The target is a MaoC-like domain-containing protein from Bhargavaea.

Target sequence: MTMQQLMIPVTVTSRQIEEYGHASGDLNPLHMDPEAAKKEGYRDQIVHGLLMMGICWSRITETLGQKPERLSAKFKDIVYPDEQLLLELEVSSDGEGTGSLTGPDGTVKVALEFGHKGGNP

Starting binder: ELTKKELIKIFKPVFKKNPKKAKKYKKEFEELDEDVEEDDGPVSPKQLELFFRLFVSIFNADQYAKNHKNYTIDMPEELLPIFDFVALLKQQ

Folding the sequences together gives this model.
């Protein structure tokens, strides 16, 4: 089994949040209004979890050259717009793998598992 | 590109498992089903947006209940194609 490691820079902008919110219908003020999010104790508006998962899906698909048949994400910390994130992927030659999306300080924001249906996570 | 038939295949089991959501989107799903009988082809942008909103509404509840931290999404296999459309929406 051959493992491949990749490091992919990722940044989510407030424009992407706006477009996703309107397309998805998730217009919760925590995502759409920085002042509302600050009132709730966040330092800025927060990125939708499903938006982040979809961005990671896209990068994984590009890396594999095919779509995974399985995807799981554990959301460990809040992602903010304009953060310089790093998606670290470990992918085997058969398409099984894991991912880690980290912030600039090394904090893991999202942990991912992907591969074939019925594959060993 | 997603066809009308493929979209129906994705969401029929979802509607079966989610009666309240099925009722809310019943008319739109019936219109799509009728369209496939006449001409199967690519879903329209409006149809895609509508069913993407259904998908989002199903999966948001746990995220908010856990304050946007320490939750897991295990995508059902049949719903994975939805992420192709999430990726496309952000390629602008």
């Amino acid at each position: 089994m051959t493992m491949q490691q990749l490091m992919i820079p990722v940044t989510v902008t407030s424009r992407q949040i706006e477009e996703y919110g309107h397309a998805s219908g998730d217009l919760n003020p925590l995502h759409m209004d920085p002042e509302a999010a600050k009132k709730e104790g966040y330092r800025d508006q927060i990125v939708h979890g499903l938006l982040m998962m979809g961005i990671c899906w896209s990068r994984i698909t590009e890396t594999l050259g095919q779509k995974p048949e399985r995807l799981s994400a554990k959301f460990k910390d809040i992602v903010y717009p304009d953060e310089q994130l790093l998606l670290e992927l470990e992918v085997s030659s058969d398409g099984e793998g894991t991912g880690s999306l980290t912030g600039p300080d090394g904090t893991v924001k999202v942990a991912l598992e992907f591969g074939h249906k019925g594959g060993n996570p | 590109e997603l066809t009308k038939k493929e979209l129906i295949k994705i969401f029929k089991p979802v509607f079966k498992k989610n009666p309240k959501k099925a009722k809310k989107y019943k008319k739109e799903f019936e219109e799509l089903d009728e369209d496939v009988e006449e001409d199967d082809g690519p879903v329209s942008p409006k149809q895609l947006e509508l069913f993407f909103r259904l998908f989002v509404s199903i999966f948001n509840a746990d995220q908010y209940a856990k304050n946007h931290k320490n939750y897991t999404i295990d995508m059902p296999e049949e719903l994975l194609p939805i992420f192709d459309f999430v990726a496309l929406l952000k390629q602008q």

All structures and binding outcomes here are computed predictions, and none has been measured in an experiment.

## Mutant 1

Q: Were the binder to carry E49D+Y71E, how would it fare relative to the starting design?

A: Likely far worse. Originally, the binder's Glu49 rests against the target's Ala23, while its Tyr71 lies on the target's Phe75 and pairs with it backbone to backbone. The mutant cannot be placed reliably, so there are no new contacts to read. Trading an aromatic ring for a charge beside a phenylalanine is a plausible cause, though the substitutions are not tested separately.

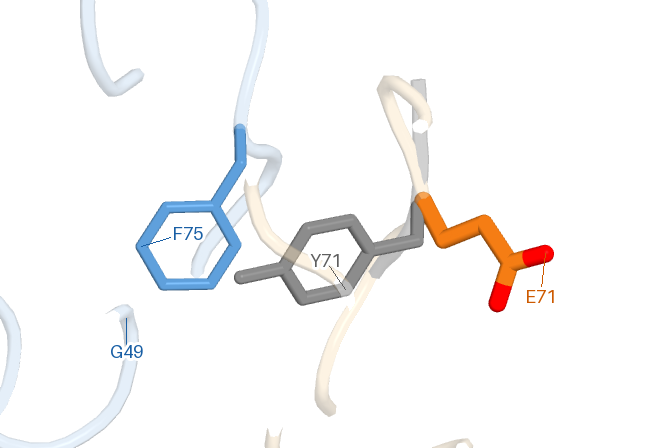
Y71E near the target's Gly49 and Phe75, with the old side chain gray, the new one orange and target residues blue. These views use one predicted model apiece and draw its polar contacts as dashes; the text counts only contacts that most of the models share.

## Mutant 2

Q: Does E49A+N60R improve complementarity with the target?

A: No, predicted binding is about unchanged. Ala49 gives up the contact with the target's Ala23. Where Asn60 hydrogen-bonds to the target's Asp26, Arg60 lies against it and bonds to the backbone of neighbouring Gly25. The binder's Lys69 also loses its salt bridge to the target's Asp77. Gains and losses may cancel, and the starting design stays.

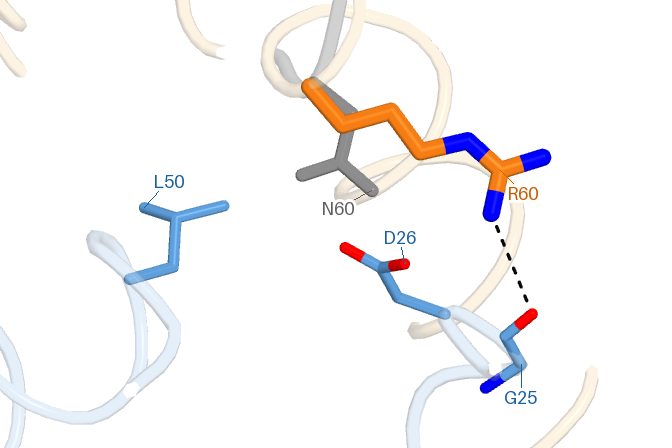
N60R with the target's Gly25, Asp26 and Leu50.

## Mutant 3

Q: Does binding survive N70H+M75R intact?

A: No, it is predicted to weaken. The binder's Asn70 and Met75 form backbone hydrogen bonds with the target's Phe75 and Leu71, holding the binder along a target strand, and Met75 also touches the target's Met53. His70 only leans on the target's Lys76, and Arg75 finds no lasting contact. The strand pairing seems to fray at both ends, perhaps partly because arginine suits a greasy site poorly.

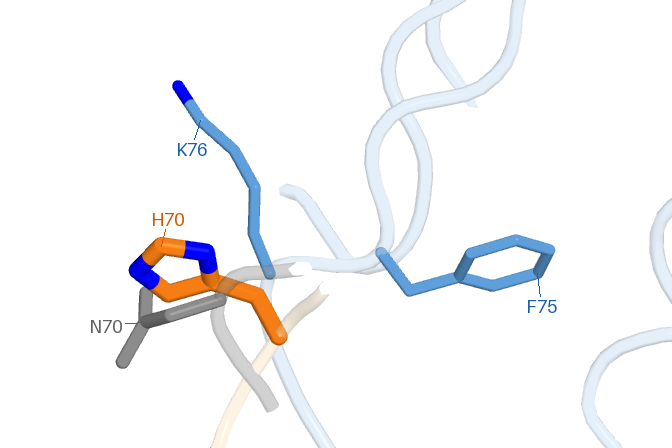
N70H with the target's Phe75 and Lys76.

## Mutant 4

Q: Is the R53K+K90I mutant a weaker or stronger partner for the target?

A: Stronger, by prediction, and it becomes the best design so far. Lys53 drops the arginine's hydrogen bond to the backbone of the target's His22, but keeps Ser24 and Gly25 and adds Ala23. Lys90 touches only the target's Ile55, whereas Ile90 also reaches Leu51 and Gln16, bonding to the latter through its own backbone. A branched hydrocarbon probably suits that leucine and isoleucine patch better than a charged chain, although either substitution could be responsible.

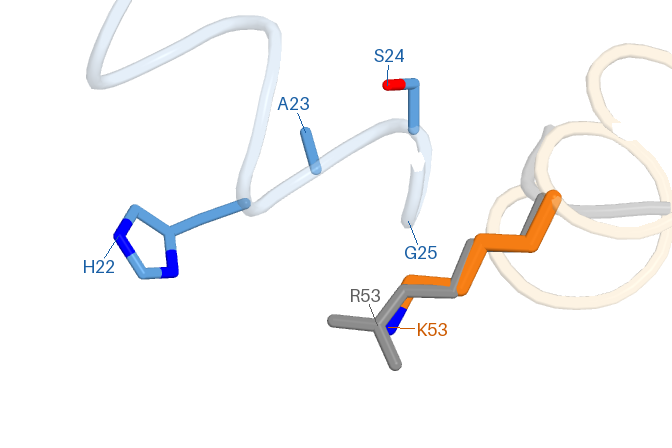
R53K with the target's His22, Ala23, Ser24 and Gly25.

## Mutant 5

Q: Were the binder to carry K53Y+M75W, how would it compare with the best design so far?

A: Likely much worse. Lys53 lies along the target's Ala23 to Gly25, and the binder's Met75 sits against the target's Met53 while bonding to the Leu71 backbone. With both flexible chains replaced by rigid rings, no dependable complex emerges. Crowding at either site could be the reason.

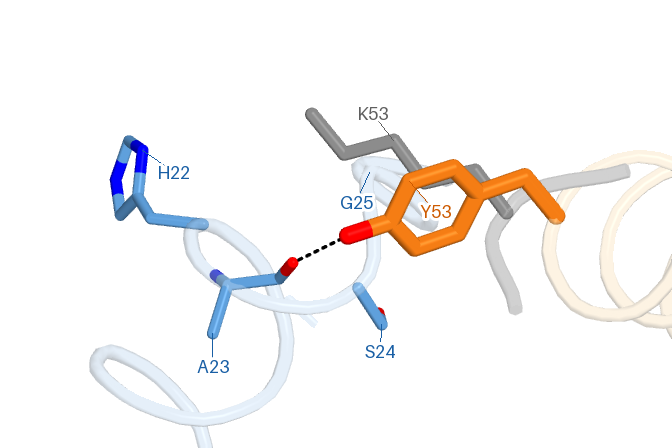
K53Y with the target's His22, Ala23, Ser24 and Gly25.

## Mutant 6

Q: Does F59R+Y71R make for a better fit at the interface?

A: No, modelled binding worsens greatly. Phe59 contacts the target's Leu50, but Arg59 has no stable partner. Arg71 keeps the backbone pairing with the target's Phe75 yet loses the tyrosine's packing against it. The binder's Asn60, Tyr64 and His68 also let go of the target's Asp26, His31 and Leu30, respectively. Backbone bonds apparently cannot compensate when charges replace rings on this nonpolar surface.

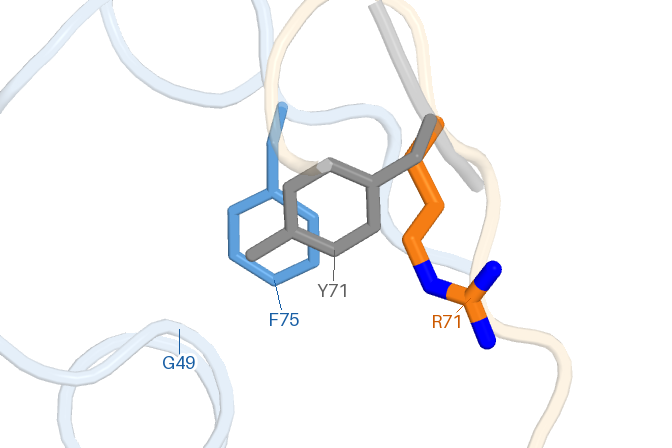
Y71R with the target's Gly49 and Phe75.

## Mutant 7

Q: Does binding come through N60H+L80D unharmed?

A: No, it is predicted to weaken sharply, and the binder's position becomes uncertain. Before the change, Asn60 bonds to the target's Asp26, and Leu80 nestles against the target's Trp57, Glu69 and Arg70. Since position 60 accepts arginine in mutant 2, suspicion leans toward Asp80, which would put a negative charge beside a tryptophan ring and a glutamate.

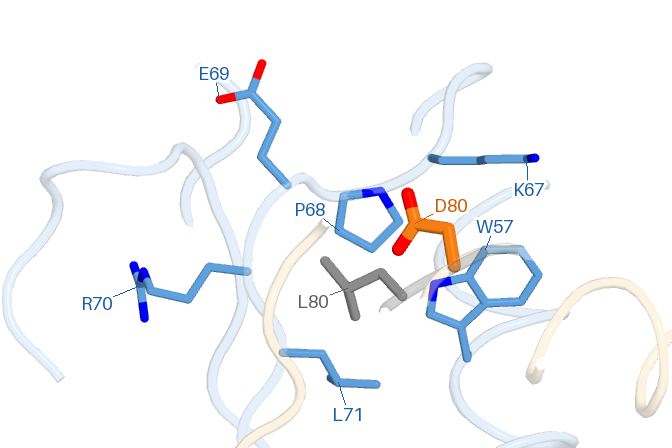
L80D with the target's Trp57 and Lys67 through Leu71.

## Mutant 8

Q: Does K53E+V86R make the binder a weaker or stronger partner?

A: Weaker, the prediction suggests. Glu53 only grazes the target's Ser24 and Gly25, where lysine lies snugly. Val86 fits against the target's Tyr20 and Gly54, while Arg86 merely brushes Ala23. Nearby, the binder's Leu89 and Ile90 lose the target's Ala23 and Ile55. A long charged chain at 86 may unseat this part of the helix, and an acid at 53 may be unwelcome near the target's Asp26.

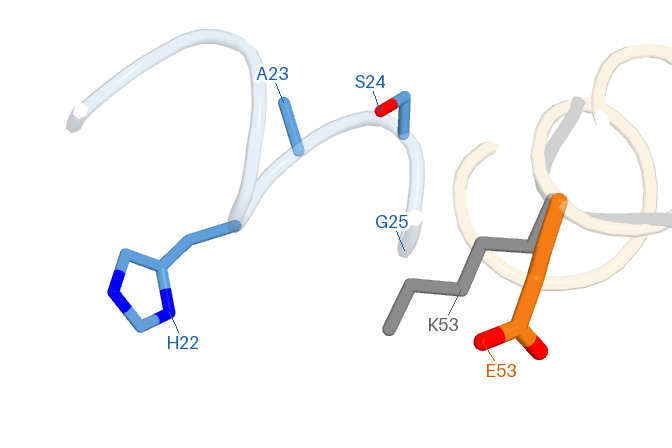
K53E with the target's His22, Ala23, Ser24 and Gly25.

## Mutant 9

Q: With L80M+I90V, how would the binder stand against the best design so far?

A: Likely on par, so neither substitution is kept. Met80 retains leucine's contacts with the target's Trp57, Glu69 and Arg70 and adds Leu71. The smaller Val90 keeps the target's Ile55 and the bond to Gln16 but falls short of Leu51. Both positions seem to allow some variation while they remain hydrophobic.

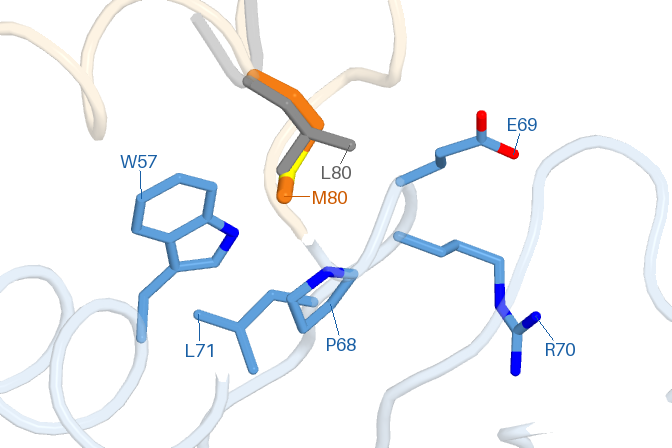
L80M with the target's Trp57 and Pro68 through Leu71.

## Mutant 10

Q: Does F59K+I73W improve the match between the two surfaces?

A: No, computed binding worsens. Lys59 loses the phenylalanine's contact with the target's Leu50. Trp73 meets the same target residues as isoleucine, namely Leu50, Met53 and Phe75, and keeps the backbone pairing with Ala73, so its bulk brings no new partner. The binder's Tyr64 and His68 lose the target's His31 and Leu30, as in mutant 6. That resemblance points toward the loss of Phe59 without clearing the tryptophan.

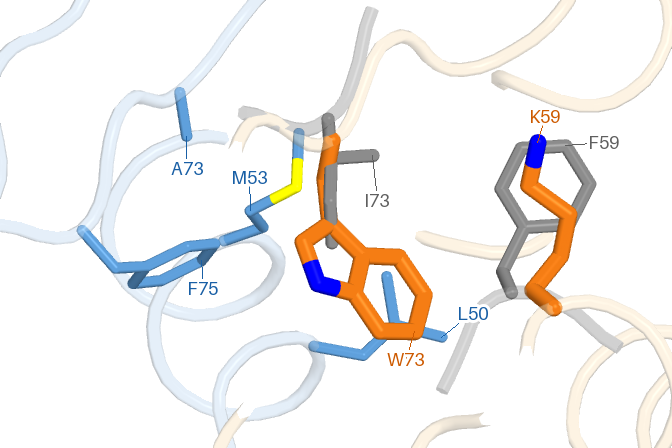
I73W and F59K with the target's Leu50, Met53, Ala73 and Phe75.

## Mutant 11

Q: Is binding preserved with K53N+K69H?

A: No, it is expected to weaken. Asn53 keeps the target's Ser24 and bonds to the Gly25 backbone, but leaves Ala23. Lys69 forms a salt bridge with the target's Asp77, whereas the shorter, mostly neutral His69 only skims Phe75 through Ile78. That bridge also disappears in mutant 2 at no net cost, so its loss may not be the whole explanation.

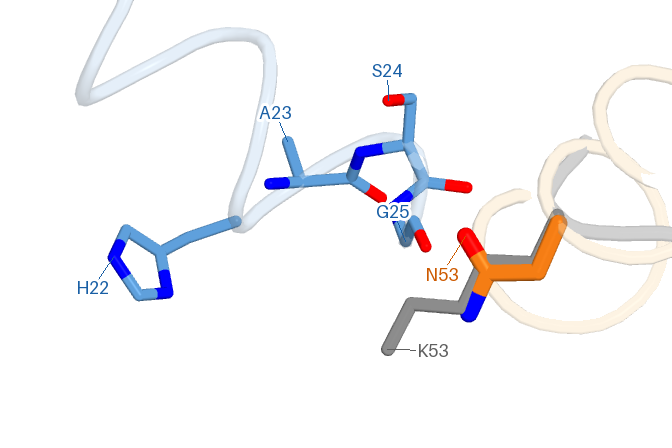
K53N with the target's His22, Ala23, Ser24 and Gly25.

## Mutant 12

Q: Is the E49V+H68Y mutant a stronger or weaker partner?

A: Apparently neither, as modelled, and it is not carried forward. Val49, like the glutamate, hardly reaches the target's Ala23. Tyr68 keeps histidine's contacts with the target's Leu30 and Ile46, adds His31 and hydrogen-bonds to Asn28. Meanwhile the binder's Tyr64 loses its bond to His31, so the gain may amount to an exchange.

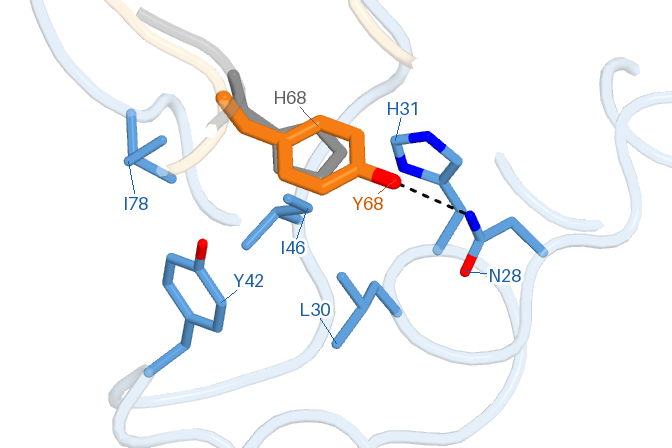
H68Y with the target's Asn28, Leu30, His31, Tyr42, Ile46 and Ile78.

## Mutant 13

Q: Were the binder given Y71D+T72W, how would it fare beside the best design so far?

A: Likely worse. Thr72 sits loosely by the target's Ser72 to Lys74, while Trp72 covers that stretch and extends to Ala111, Leu112 and Glu113. Asp71, however, loses both the packing and the backbone pairing with the target's Phe75, and only grazes Ala73 and Lys74. The extra surface apparently does not make up for a disturbed strand.

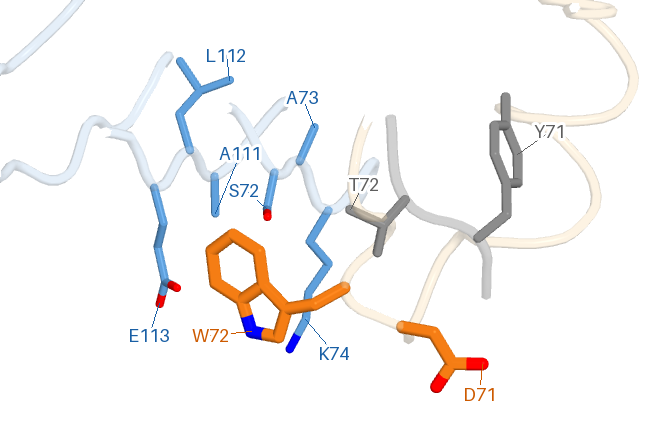
T72W and Y71D, with the old binder laid onto the new pose, beside the target's Ser72 to Lys74 and Ala111 to Glu113.

## Mutant 14

Q: Does D74E+Q91G improve complementarity?

A: Yes, predicted binding improves, and this is now the best design so far. Asp74 hydrogen-bonds to the target's Ser72, while the longer Glu74 rests against it instead. Position 91 makes no lasting contact as either glutamine or glycine. Elsewhere, the binder's Glu49 settles onto the target's Ala23, and its Asp84 loses touch with the target's Lys67. These small shifts do not explain the gain.

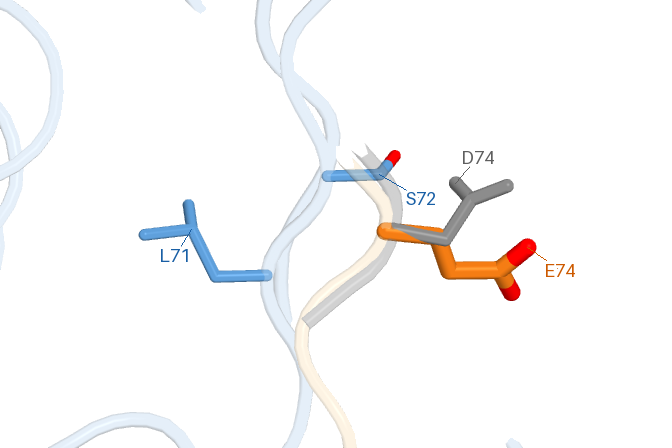
D74E with the target's Leu71 and Ser72.

## Mutant 15

Q: Does binding hold up under V43P+Y71N?

A: No, it weakens in the prediction. Neither valine nor proline at 43 engages the target. Asn71 preserves the backbone pairing with the target's Phe75 but loses the packing, and the binder's Asn67 and His68 release the target's Tyr42 and Leu30. Even an uncharged replacement accompanies a decline, which suggests the ring itself matters, though an indirect effect of the proline remains possible.

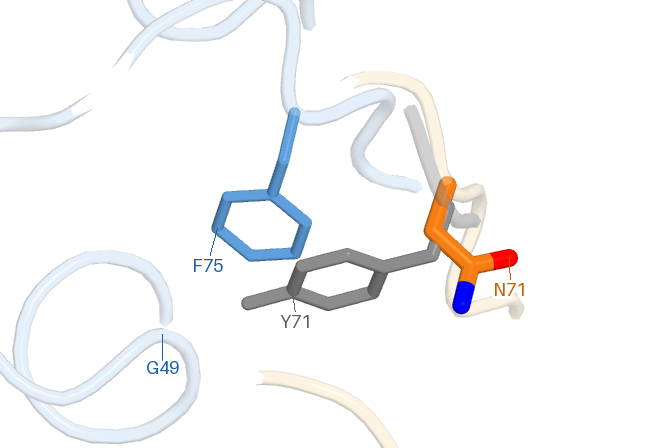
Y71N with the target's Gly49 and Phe75.

## Mutant 16

Q: Is the binder a weaker or stronger partner with F59I+N67G?

A: Weaker, according to the computation. Ile59 sits against the target's Leu50, which Phe59 only brushes in the best design so far, and Gly67 keeps the backbone bond to the target's Tyr42. The binder's Glu77 loses its salt bridge to the target's Lys117, but the contacts offer little explanation. Glycine may loosen the loop, or Phe59 may support the binder's own fold.

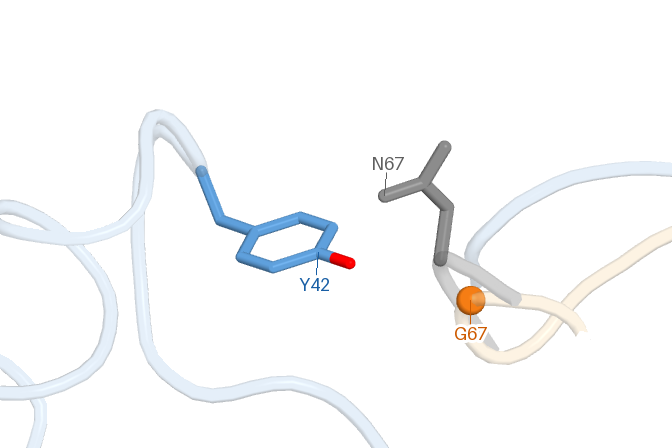
N67G with the target's Tyr42.

## Mutant 17

Q: Were the binder to carry L48A+F52L, how would it rank against the best design so far?

A: Likely better, and both substitutions are kept. Position 48 has no steady contact before or after. Leu52 retains the target's Ala23 and Ser24 but gives up Tyr20, which the binder's Ile90 now reaches. The smaller side chain may let the binder's helices settle differently around that tyrosine. Other contacts fade, including the bridge from the binder's Glu77 to the target's Lys117, so the cause is uncertain.

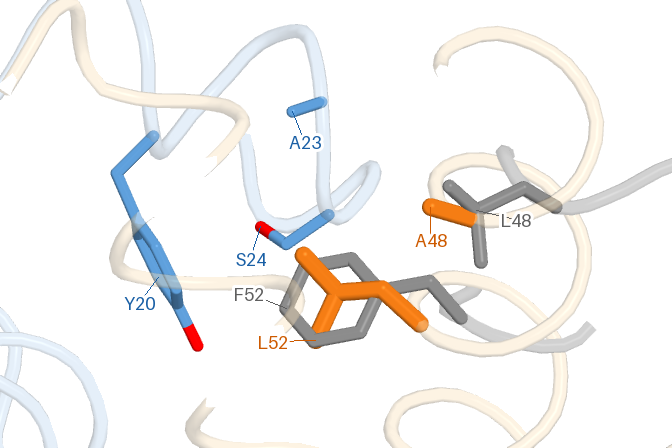
F52L and L48A with the target's Tyr20, Ala23 and Ser24.

## What the target wants

The best design overall is mutant 17, which carries L48A+F52L+R53K+D74E+K90I+Q91G and is predicted to bind far better than the start, with a confidently modelled interface.

Final binder: ELTKKELIKIFKPVFKKNPKKAKKYKKEFEELDEDVEEDDGPVSPKQAELFLKLFVSIFNADQYAKNHKNYTIEMPEELLPIFDFVALLIGQ

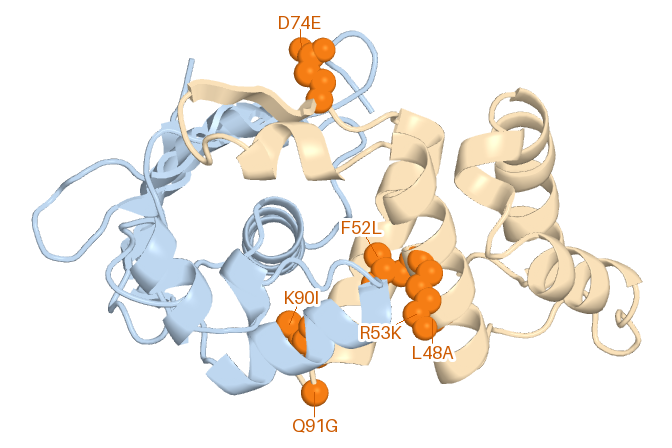
The final complex, with the target pale blue, the binder pale orange and side chains that differ from the start as orange spheres.

The predictions favor a binder whose residues 70 to 75 pair backbone to backbone with the target's Leu71, Ala73 and Phe75. Nonpolar side chains complete the fit: the binder's Tyr71 on the target's Phe75, and its Phe55, Ile73, Met75 and Phe83 over the patch around the target's Leu50 and Met53.

On the target's helices, they favor leucine or methionine at binder position 80 against Trp57, valine at 86 against Tyr20, and isoleucine or valine at 90 against Ile55. The binder's Leu52 and Lys53 suit the target's Ala23 and Ser24. At the rim, the binder's Lys69 and Asp84 meet opposite charges in the target's Asp77 and Lys67, and position 68 accepts histidine or tyrosine against Leu30 and Ile46.

The predictions argue against charges at binder positions 59, 71, 75, 80 and 86, and against large rings at 53 and 75. Every mutant that replaces Lys53, Phe59, Tyr71 or Met75 fares worse. Because substitutions always come in pairs, these preferences are inferences, firmest where different replacements point the same way.